# Reading the interface between a minibinder and a histidine kinase

Our target was a histidine kinase from Actinomycetes, or possibly a single domain of it. The site spread across several strands and their neighboring loops and helices, mixing hydrophobic, polar and charged side chains.

Here is the target: MPEAQDEAGLIARTAEVLASEVSVQPGEDDSLTVYFQGTVVSMRALSLAPGLDVLSLTQVLAWDLPVTDQLRADVEQASGSSNFGTVKLAVHEVTADVLLHYTFPAGTLSNEALRTMLMMVLGVGAEVGARIRG

And here is the starting minibinder, 91 residues long: GKYTLLILEEDIEGDSSVNVFVLDEDLNLLAQKHYNGDVDVDEDDDTGIVTITIYDKDGNVLIVFEVEIEDFVELEPHPELGIPKVVLFRV

Predicted structure:
């Protein structure tokens, strides 16, 4: 199987792997934008060392929410129980978005392993997003 | 080396997150664990042993790894560029 040998190759393989499962769109600077179960995901590749390419994703789980004590508590609980990635609140003046961020060494994964990892992470994020949106 | 230990520390909205990955000699992913905290790397020049400590936000030690390494790479983070702190060991 072809391995991703650079950032562009990993992004192309990621798009190919996900295309049958989710809506995939090109993003800025060779990134991908993915829509999944009410969330929007941006994915970028970064080469850390020869043969070690990572995929970095940021998933917007909910957006444009009023900042409240309950929102902060829900996000803190989600962050503390996360097995993958980091759930955080991004505050923009009087509103906030809820994000999940995860970076992992995707470059050497088989297509099946890559798909499984991505769908698992996106699923966790979508579940958190659904709970927060109520 | 036989295994690669990859540690990624990222500062996300003011809070630090550490992911530890164990890779085999072909860089296949064997294991992963997440910590809410910061990573510290200390090499003992006398023994050649590297101590990796992960702390939570209150300064409590979450885990300590002591490894004798063949090689390692440490990259400084650039959060504005989306580049995490990277620590890579071959053990």
């Amino acid at each position: 199987m072809p391995e991703a040998q650079d950032e562009a190759g990993l992004i192309a393989r990621t798009a190919e792997v996900l295309a049958s499962e989710v809506s995939v769109q090109p993003g800025e600077d060779d990134s991908l934008t993915v829509y999944f179960q009410g969330t929007v995901v941006s994915m970028r590749a970064l080469s850390l060392a020869p043969g070690l390419d990572v995929l970095s994703l940021t998933q917007v789980l909910a957006w444009d929410l009023p900042v409240t004590d309950q929102l902060r508590a829900d996000v803190e609980q989600a962050s503390g129980s996360s097995n993958f990635g980091t759930v955080k609140l991004a505050v923009h003046e009087v509103t906030a978005d809820v994000l999940l961020h995860y970076t992992f060494p995707a470059g050497t994964l088989s297509n099946e392993a890559l798909r499984t990892m991505l769908m698992m992470v996106l699923g966790v994020g979508a579940e958190v997003g659904a709970r927060i949106r109520g | 080396g036989k295994y690669t230990l990859l540690i990624l520390e990222e500062d996300i909205e003011g809070d630090s997150s550490v992911n530890v990955f164990v890779l085999d000699e072909d860089l296949n992913l064997l294991a992963q664990k997440h910590y809410n905290g910061d990573v510290d790397v200390d090499e003992d020049d006398d023994t050649g042993i590297v101590t990796i400590t992960i702390y939570d936000k209150d300064g409590n030690v979450l885990i300590v790894f002591e490894v004798e390494i063949e090689d390692f790479v440490e990259l400084e983070p650039h959060p504005e560029l989306g580049i995490p702190k990277v620590v890579l060991f071959r053990v």

Every structure and binding outcome here was computed, and nothing was measured. Each candidate was made from the best design so far, which I'll call the reference, and compared with it. Changes were always in the binder, and I'll mark target residues as the target's.

## 1. Glutamine 32 to histidine

Against the reference, the glutamine 32 to histidine candidate lost on predicted affinity. From strand 3, glutamine had hydrogen-bonded to target Tyr102 and the backbone of target Asn83. Histidine rested against target Phe84 and Tyr102 without those bonds, which probably explained the loss.

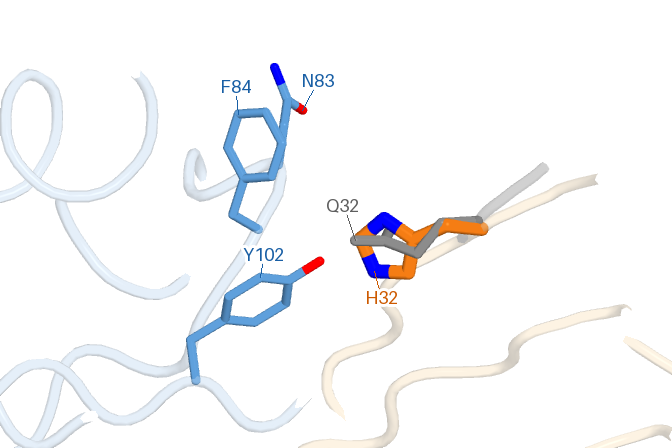
Glutamine 32 to histidine, with the old side chain gray, the new one orange, and target Asn83, Phe84 and Tyr102 blue. Each close-up shows one of several predicted models, with close polar atoms joined by dashes; only those that persist from model to model count as bonds in the text.

## 2. Glutamate 13 to leucine

Next came glutamate 13 to leucine, and predicted binding improved. This loop residue had touched target Ala90, and leucine reached target Lys88 as well, plausibly suiting the hydrocarbon stem of the lysine. This candidate became the reference.

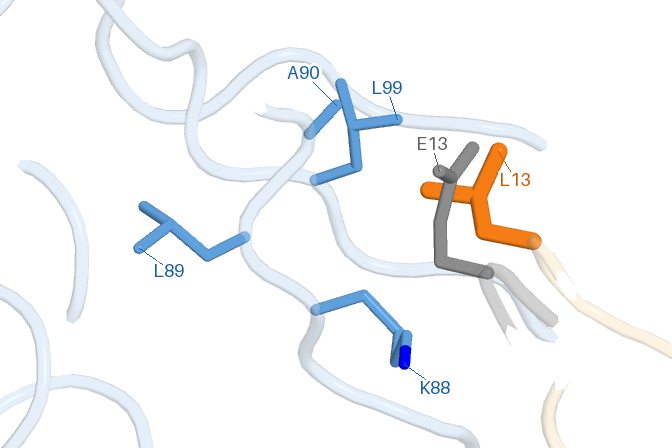
Glutamate 13 to leucine, near target Lys88, Ala90 and Leu99.

## 3. Isoleucine 12 to histidine, leucine 27 to threonine

With isoleucine 12 to histidine and leucine 27 to threonine, we saw looser modelled binding. Histidine, on strand 1, still met target His101, and the loop threonine even added a hydrogen bond to target Thr108. Binder His34 lost contact with target Phe84, but neither change could be singled out for blame.

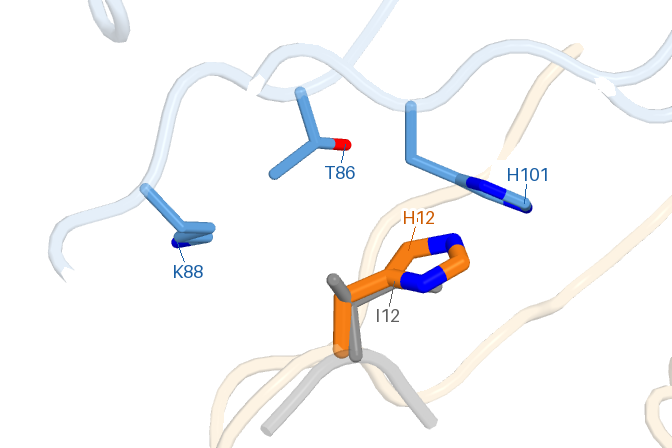
Isoleucine 12 to histidine, beside target Thr86, Lys88 and His101.

## 4. Threonine 4 to tyrosine

Threonine 4 to tyrosine left the binder about as sticky in the prediction. Neither residue at this strand 1 position engaged the target consistently. Although contacts shifted elsewhere, the reference stayed as it was.

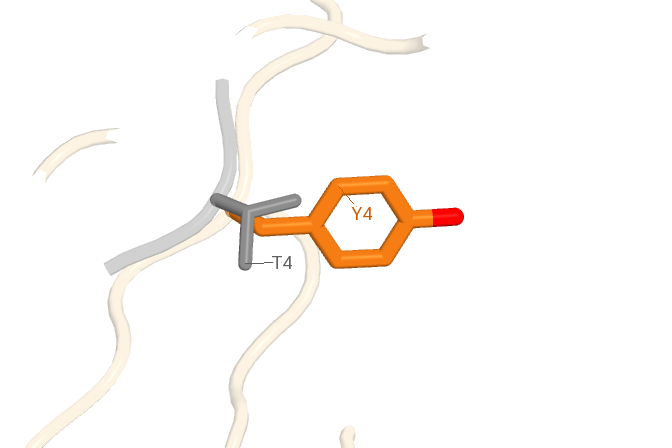
Threonine 4 to tyrosine, with no target residue close enough to draw.

## 5. Valine 20 to isoleucine

The valine 20 to isoleucine candidate roughly tied with the reference on computed affinity. Its neighbors on strand 2 touched the target, but position 20 made no lasting contact before or after. The change was not kept.

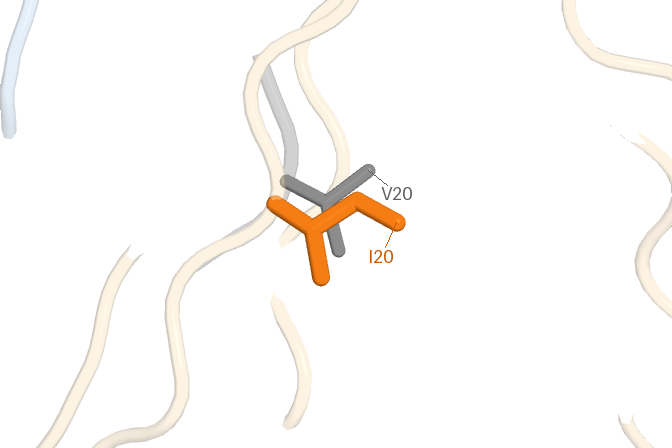
Valine 20 to isoleucine, with no target residue in drawing range.

## 6. Isoleucine 12 to leucine

For isoleucine 12 to leucine, predicted binding worsened. Leucine kept the contact with target His101 and added target Thr86, while binder His34 lost its hydrogen bond to the backbone of target Gly85. Moving the side chain's branch outward may have suited this strand less well.

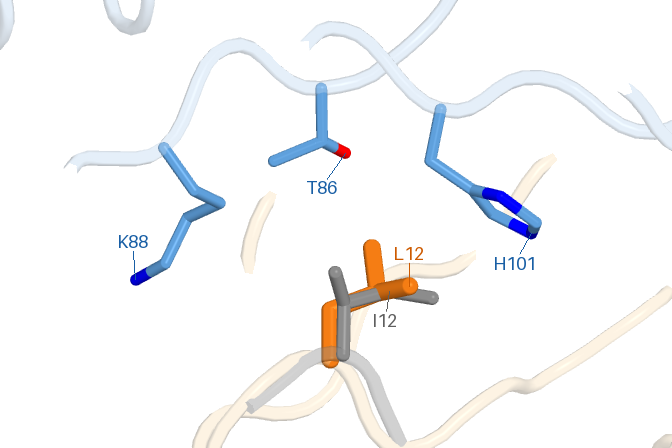
Isoleucine 12 to leucine, facing target Thr86, Lys88 and His101.

## 7. Glutamate 10 to serine

When glutamate 10 to serine came in, we saw far looser predicted binding. Glutamate had extended from strand 1 to hydrogen-bond with target His101 and Thr103. Serine made no persistent contact, presumably because it was too short to span the gap.

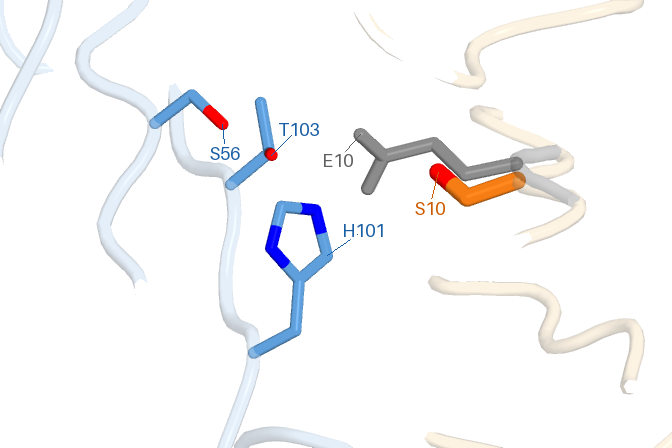
Glutamate 10 to serine, near target Ser56, His101 and Thr103.

## 8. Leucine 8 to arginine, leucine 88 to phenylalanine

Together, leucine 8 to arginine and leucine 88 to phenylalanine made the modelled binder far less sticky. In the reference, binder Leu8 on strand 1 lay against target Thr103, while binder Leu88 on strand 7 had no consistent partner. The new complex could not be placed reliably, so its contacts offered no explanation.

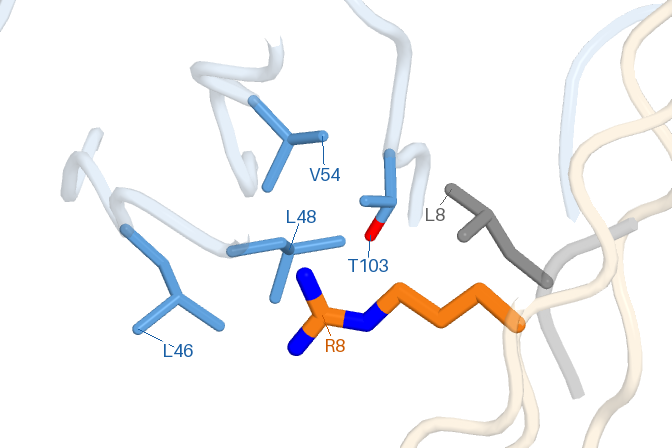
Leucine 8 to arginine, with target Leu46, Leu48, Val54 and Thr103.

## 9. Isoleucine 12 to valine

Against the reference, isoleucine 12 to valine won on predicted affinity. Valine touched target Thr86 as well as His101, but so had leucine, so that contact alone was no explanation. Perhaps the position preferred a smaller side chain that still branched next to the backbone, a shape comfortable in strands. Valine was carried forward.

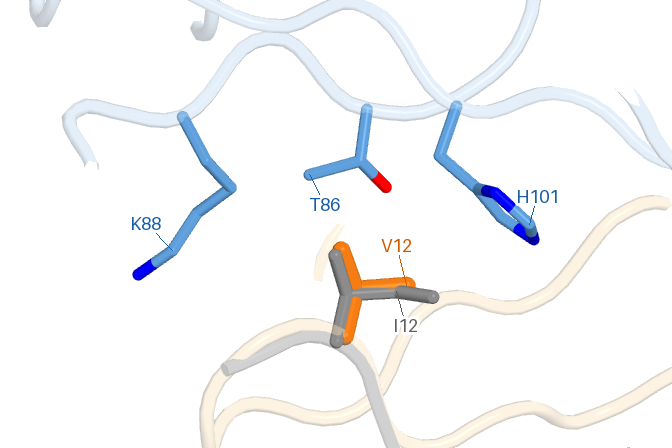
Isoleucine 12 to valine, beside target Thr86, Lys88 and His101.

## 10. Valine 12 to tyrosine, aspartate 15 to glutamine

Then came valine 12 to tyrosine with aspartate 15 to glutamine, and computed binding worsened greatly. Tyrosine left target Thr86 and lay against target Lys88, Leu99 and His101. On strand 2, neutral glutamine gave up aspartate's salt bridge to target Lys88. Added bulk, lost charge or both could have been responsible.

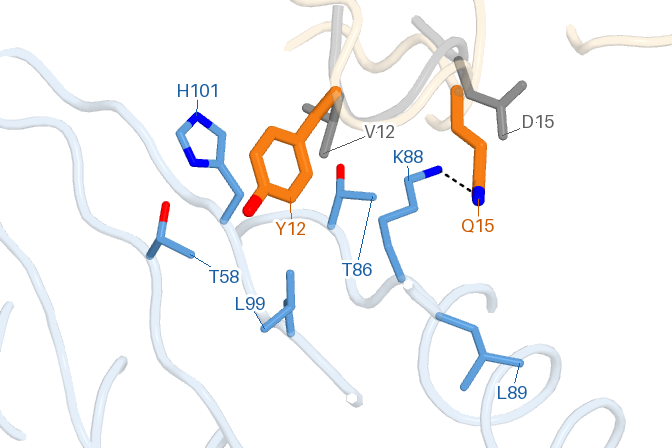
Valine 12 to tyrosine and aspartate 15 to glutamine, around target Thr86, Lys88, Leu99 and His101.

## 11. Leucine 29 to phenylalanine

With leucine 29 to phenylalanine, the prediction was looser binding. This loop leucine had touched target Met117, and the ring added target Pro105 and Leu109. The contacts did not explain the loss, a reminder that touching more need not mean fitting better.

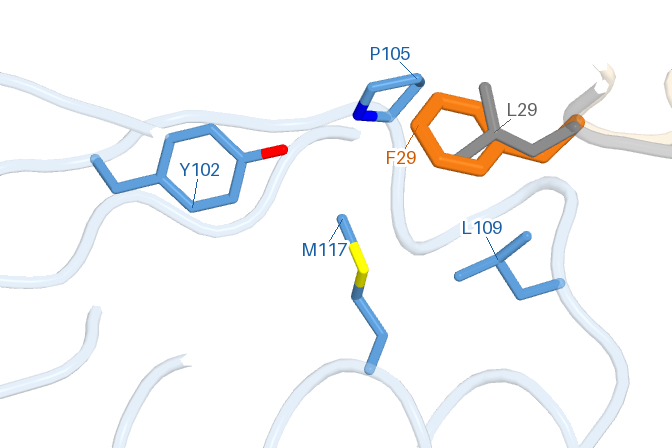
Leucine 29 to phenylalanine, near target Pro105, Leu109 and Met117.

## 12. Leucine 6 to tyrosine

Leucine 6 to tyrosine rendered the binder much less sticky in the model. From strand 1, tyrosine still met target Leu52 and Pro105 and also reached target Thr108, but binder Leu27 lost its backbone hydrogen bond to that threonine. The larger ring may have crowded this corner.

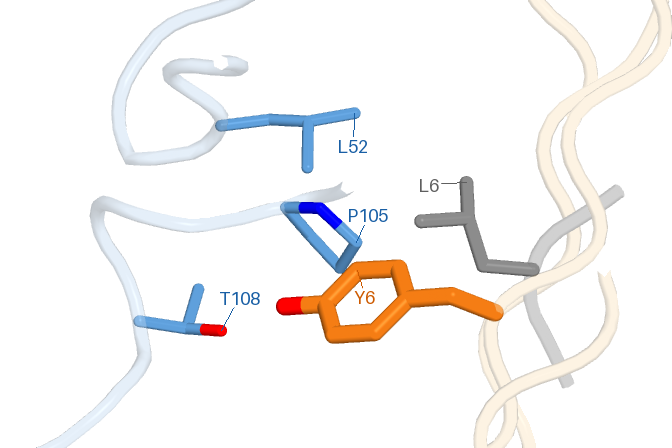
Leucine 6 to tyrosine, with target Leu52, Pro105 and Thr108.

## 13. Asparagine 19 to leucine

The asparagine 19 to leucine candidate lost to the reference on expected affinity. Leucine, on strand 2, kept target Tyr102 as a neighbor and added target Gly85. The contacts gave no clear cause, though an amide may sit better beside polar backbone atoms.

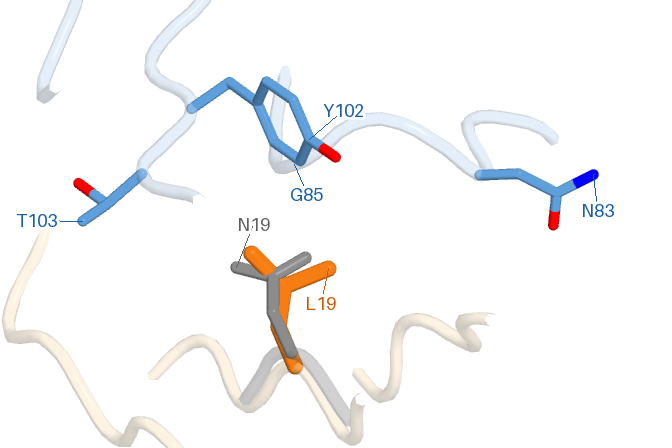
Asparagine 19 to leucine, near target Gly85, Tyr102 and Thr103.

## 14. Aspartate 15 to arginine

As for aspartate 15 to arginine, predicted binding worsened sharply. The salt bridge to target Lys88 gave way to one with target Glu76, and binder Glu10 lost its hydrogen bond to target His101. A positive charge near the lysine probably unsettled the pose.

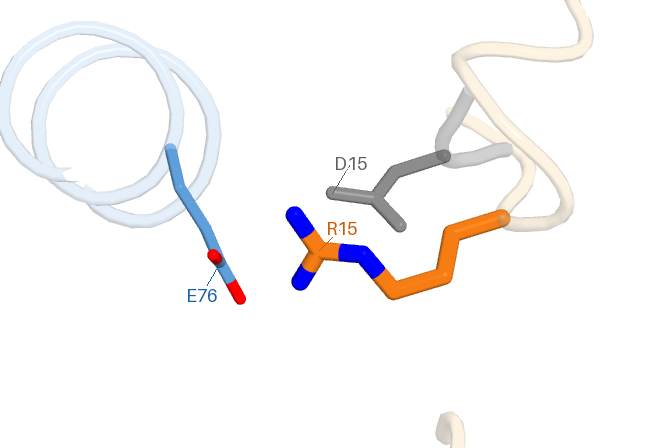
Aspartate 15 to arginine with target Glu76, the old binder overlaid on the new pose.

## 15. Glutamate 43 to isoleucine, isoleucine 52 to valine

With glutamate 43 to isoleucine and isoleucine 52 to valine, we saw tighter predicted binding. These positions, on strands 3 and 4, had no sustained target contact before or after. Elsewhere, binder Asn19 gained a hydrogen bond to the backbone of target Gly85, and binder His34 left target Phe84. The benefit was presumably indirect and could not be assigned to either change. Both entered the reference.

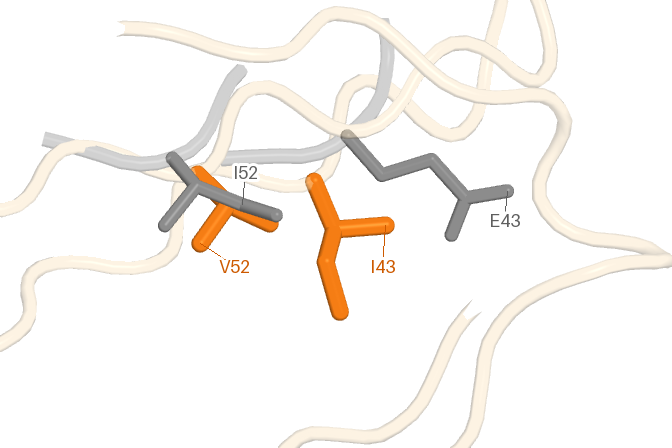
Glutamate 43 to isoleucine and isoleucine 52 to valine, with the old binder overlaid on the new pose and no target residue near enough to draw.

## 16. Glutamate 10 to glutamine

Glutamate 10 to glutamine made the modelled binder less sticky. Glutamine kept the hydrogen bond to target Thr103 but merely leaned on target His101. Taken with the serine result, this suggested that the carboxylate mattered as well as the reach.

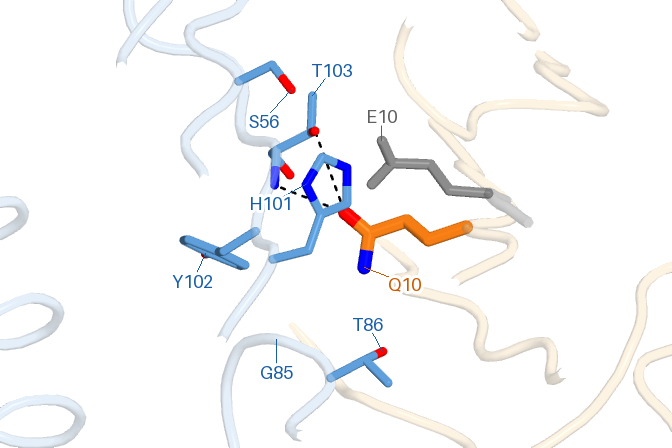
Glutamate 10 to glutamine, beside target Thr86, His101 and Thr103.

## 17. Leucine 29 to lysine

Against the reference, leucine 29 to lysine lost heavily on computed affinity. Leucine now only grazed target Leu109 and Met117. Lysine settled against that methionine, while binder Asn19 lost its bond to target Gly85. A charge was probably unwelcome on this hydrophobic patch, although phenylalanine had shown that being hydrophobic was not enough.

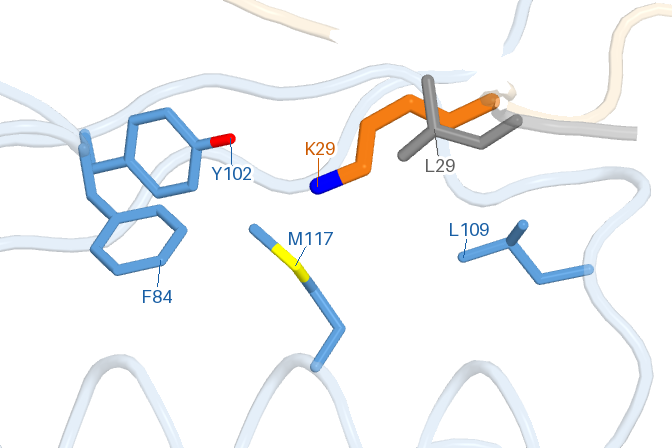
Leucine 29 to lysine, near target Phe84, Tyr102, Leu109 and Met117.

## 18. Asparagine 19 to aspartate, phenylalanine 21 to tyrosine

For asparagine 19 to aspartate with phenylalanine 21 to tyrosine, predicted binding became far worse. Aspartate lost the bond to the backbone of target Gly85 and scarcely reached target Tyr102. Further along strand 2, tyrosine hydrogen-bonded to target Tyr102 and the backbone of target Thr103, while binder Gln32 lost its own bond to target Tyr102. The pair may have disrupted the polar network, but their effects could not be separated.

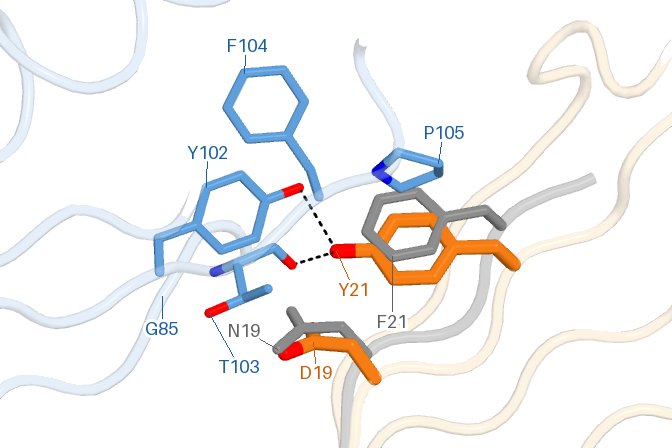
Asparagine 19 to aspartate and phenylalanine 21 to tyrosine, among target Gly85, Tyr102, Thr103, Phe104 and Pro105.

## 19. Histidine 34 to leucine

When histidine 34 to leucine came in, we saw much looser modelled binding. From strand 3, histidine had hydrogen-bonded to the backbone of target Gly85 and touched target Thr86. Leucine traded these for contact with target Asn83, including a backbone hydrogen bond, and binder Asn19 lost its hold on target Gly85 and Tyr102. The polar ring apparently helped organize this region.

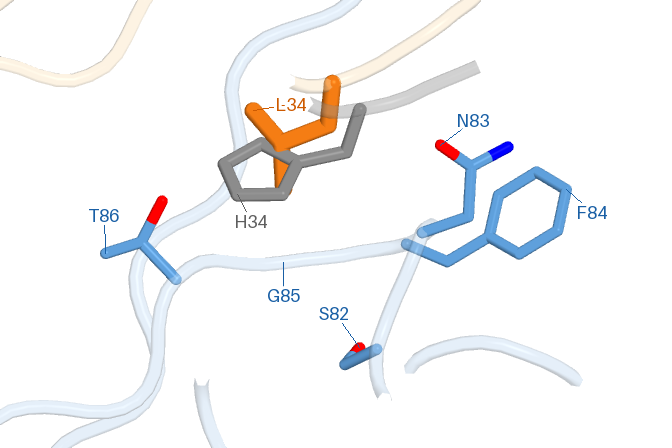
Histidine 34 to leucine, alongside target Asn83, Phe84, Gly85 and Thr86.

## What this target wants

The best design was candidate 15, which had a confidently modelled interface and was predicted to bind far better than the start. It carried glutamate 13 to leucine, isoleucine 12 to valine, glutamate 43 to isoleucine and isoleucine 52 to valine.

Here is its sequence: GKYTLLILEEDVLGDSSVNVFVLDEDLNLLAQKHYNGDVDVDIDDDTGIVTVTIYDKDGNVLIVFEVEIEDFVELEPHPELGIPKVVLFRV

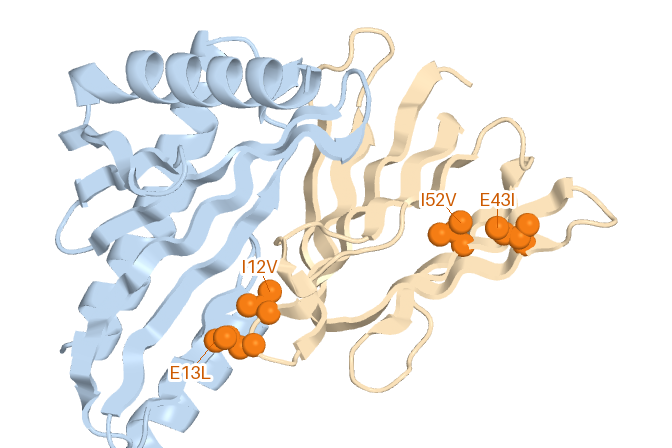
The whole final complex, with the target pale blue, the binder pale orange and the side chains that differ from the start as orange spheres.

So what should you take away? The predictions favored a precise polar center: binder Glu10 bonding to target His101 and Thr103, and binder Asp15 pairing with target Lys88. They also favored binder Asn19, Gln32 and His34, whose side chains could hydrogen-bond to the backbone of the target loop around Asn83 and Gly85.

Around that center, they favored modestly sized hydrophobic side chains: binder Val12 against target Thr86 and His101, binder Leu13 against target Lys88 and Ala90, binder Leu6 against target Leu52 and Pro105, and binder Leu29 near target Met117. Binder Leu8, Phe21 and Leu27 also lined the interface, though none was changed alone.

The predictions disfavored aromatic rings at binder positions 6 and 29, positive charges at 15 and 29, and loss of the central hydrogen bonds, even in exchange for new contacts. Positions away from the target were worth exploring too, since the paired changes at 43 and 52 improved predicted binding from a distance.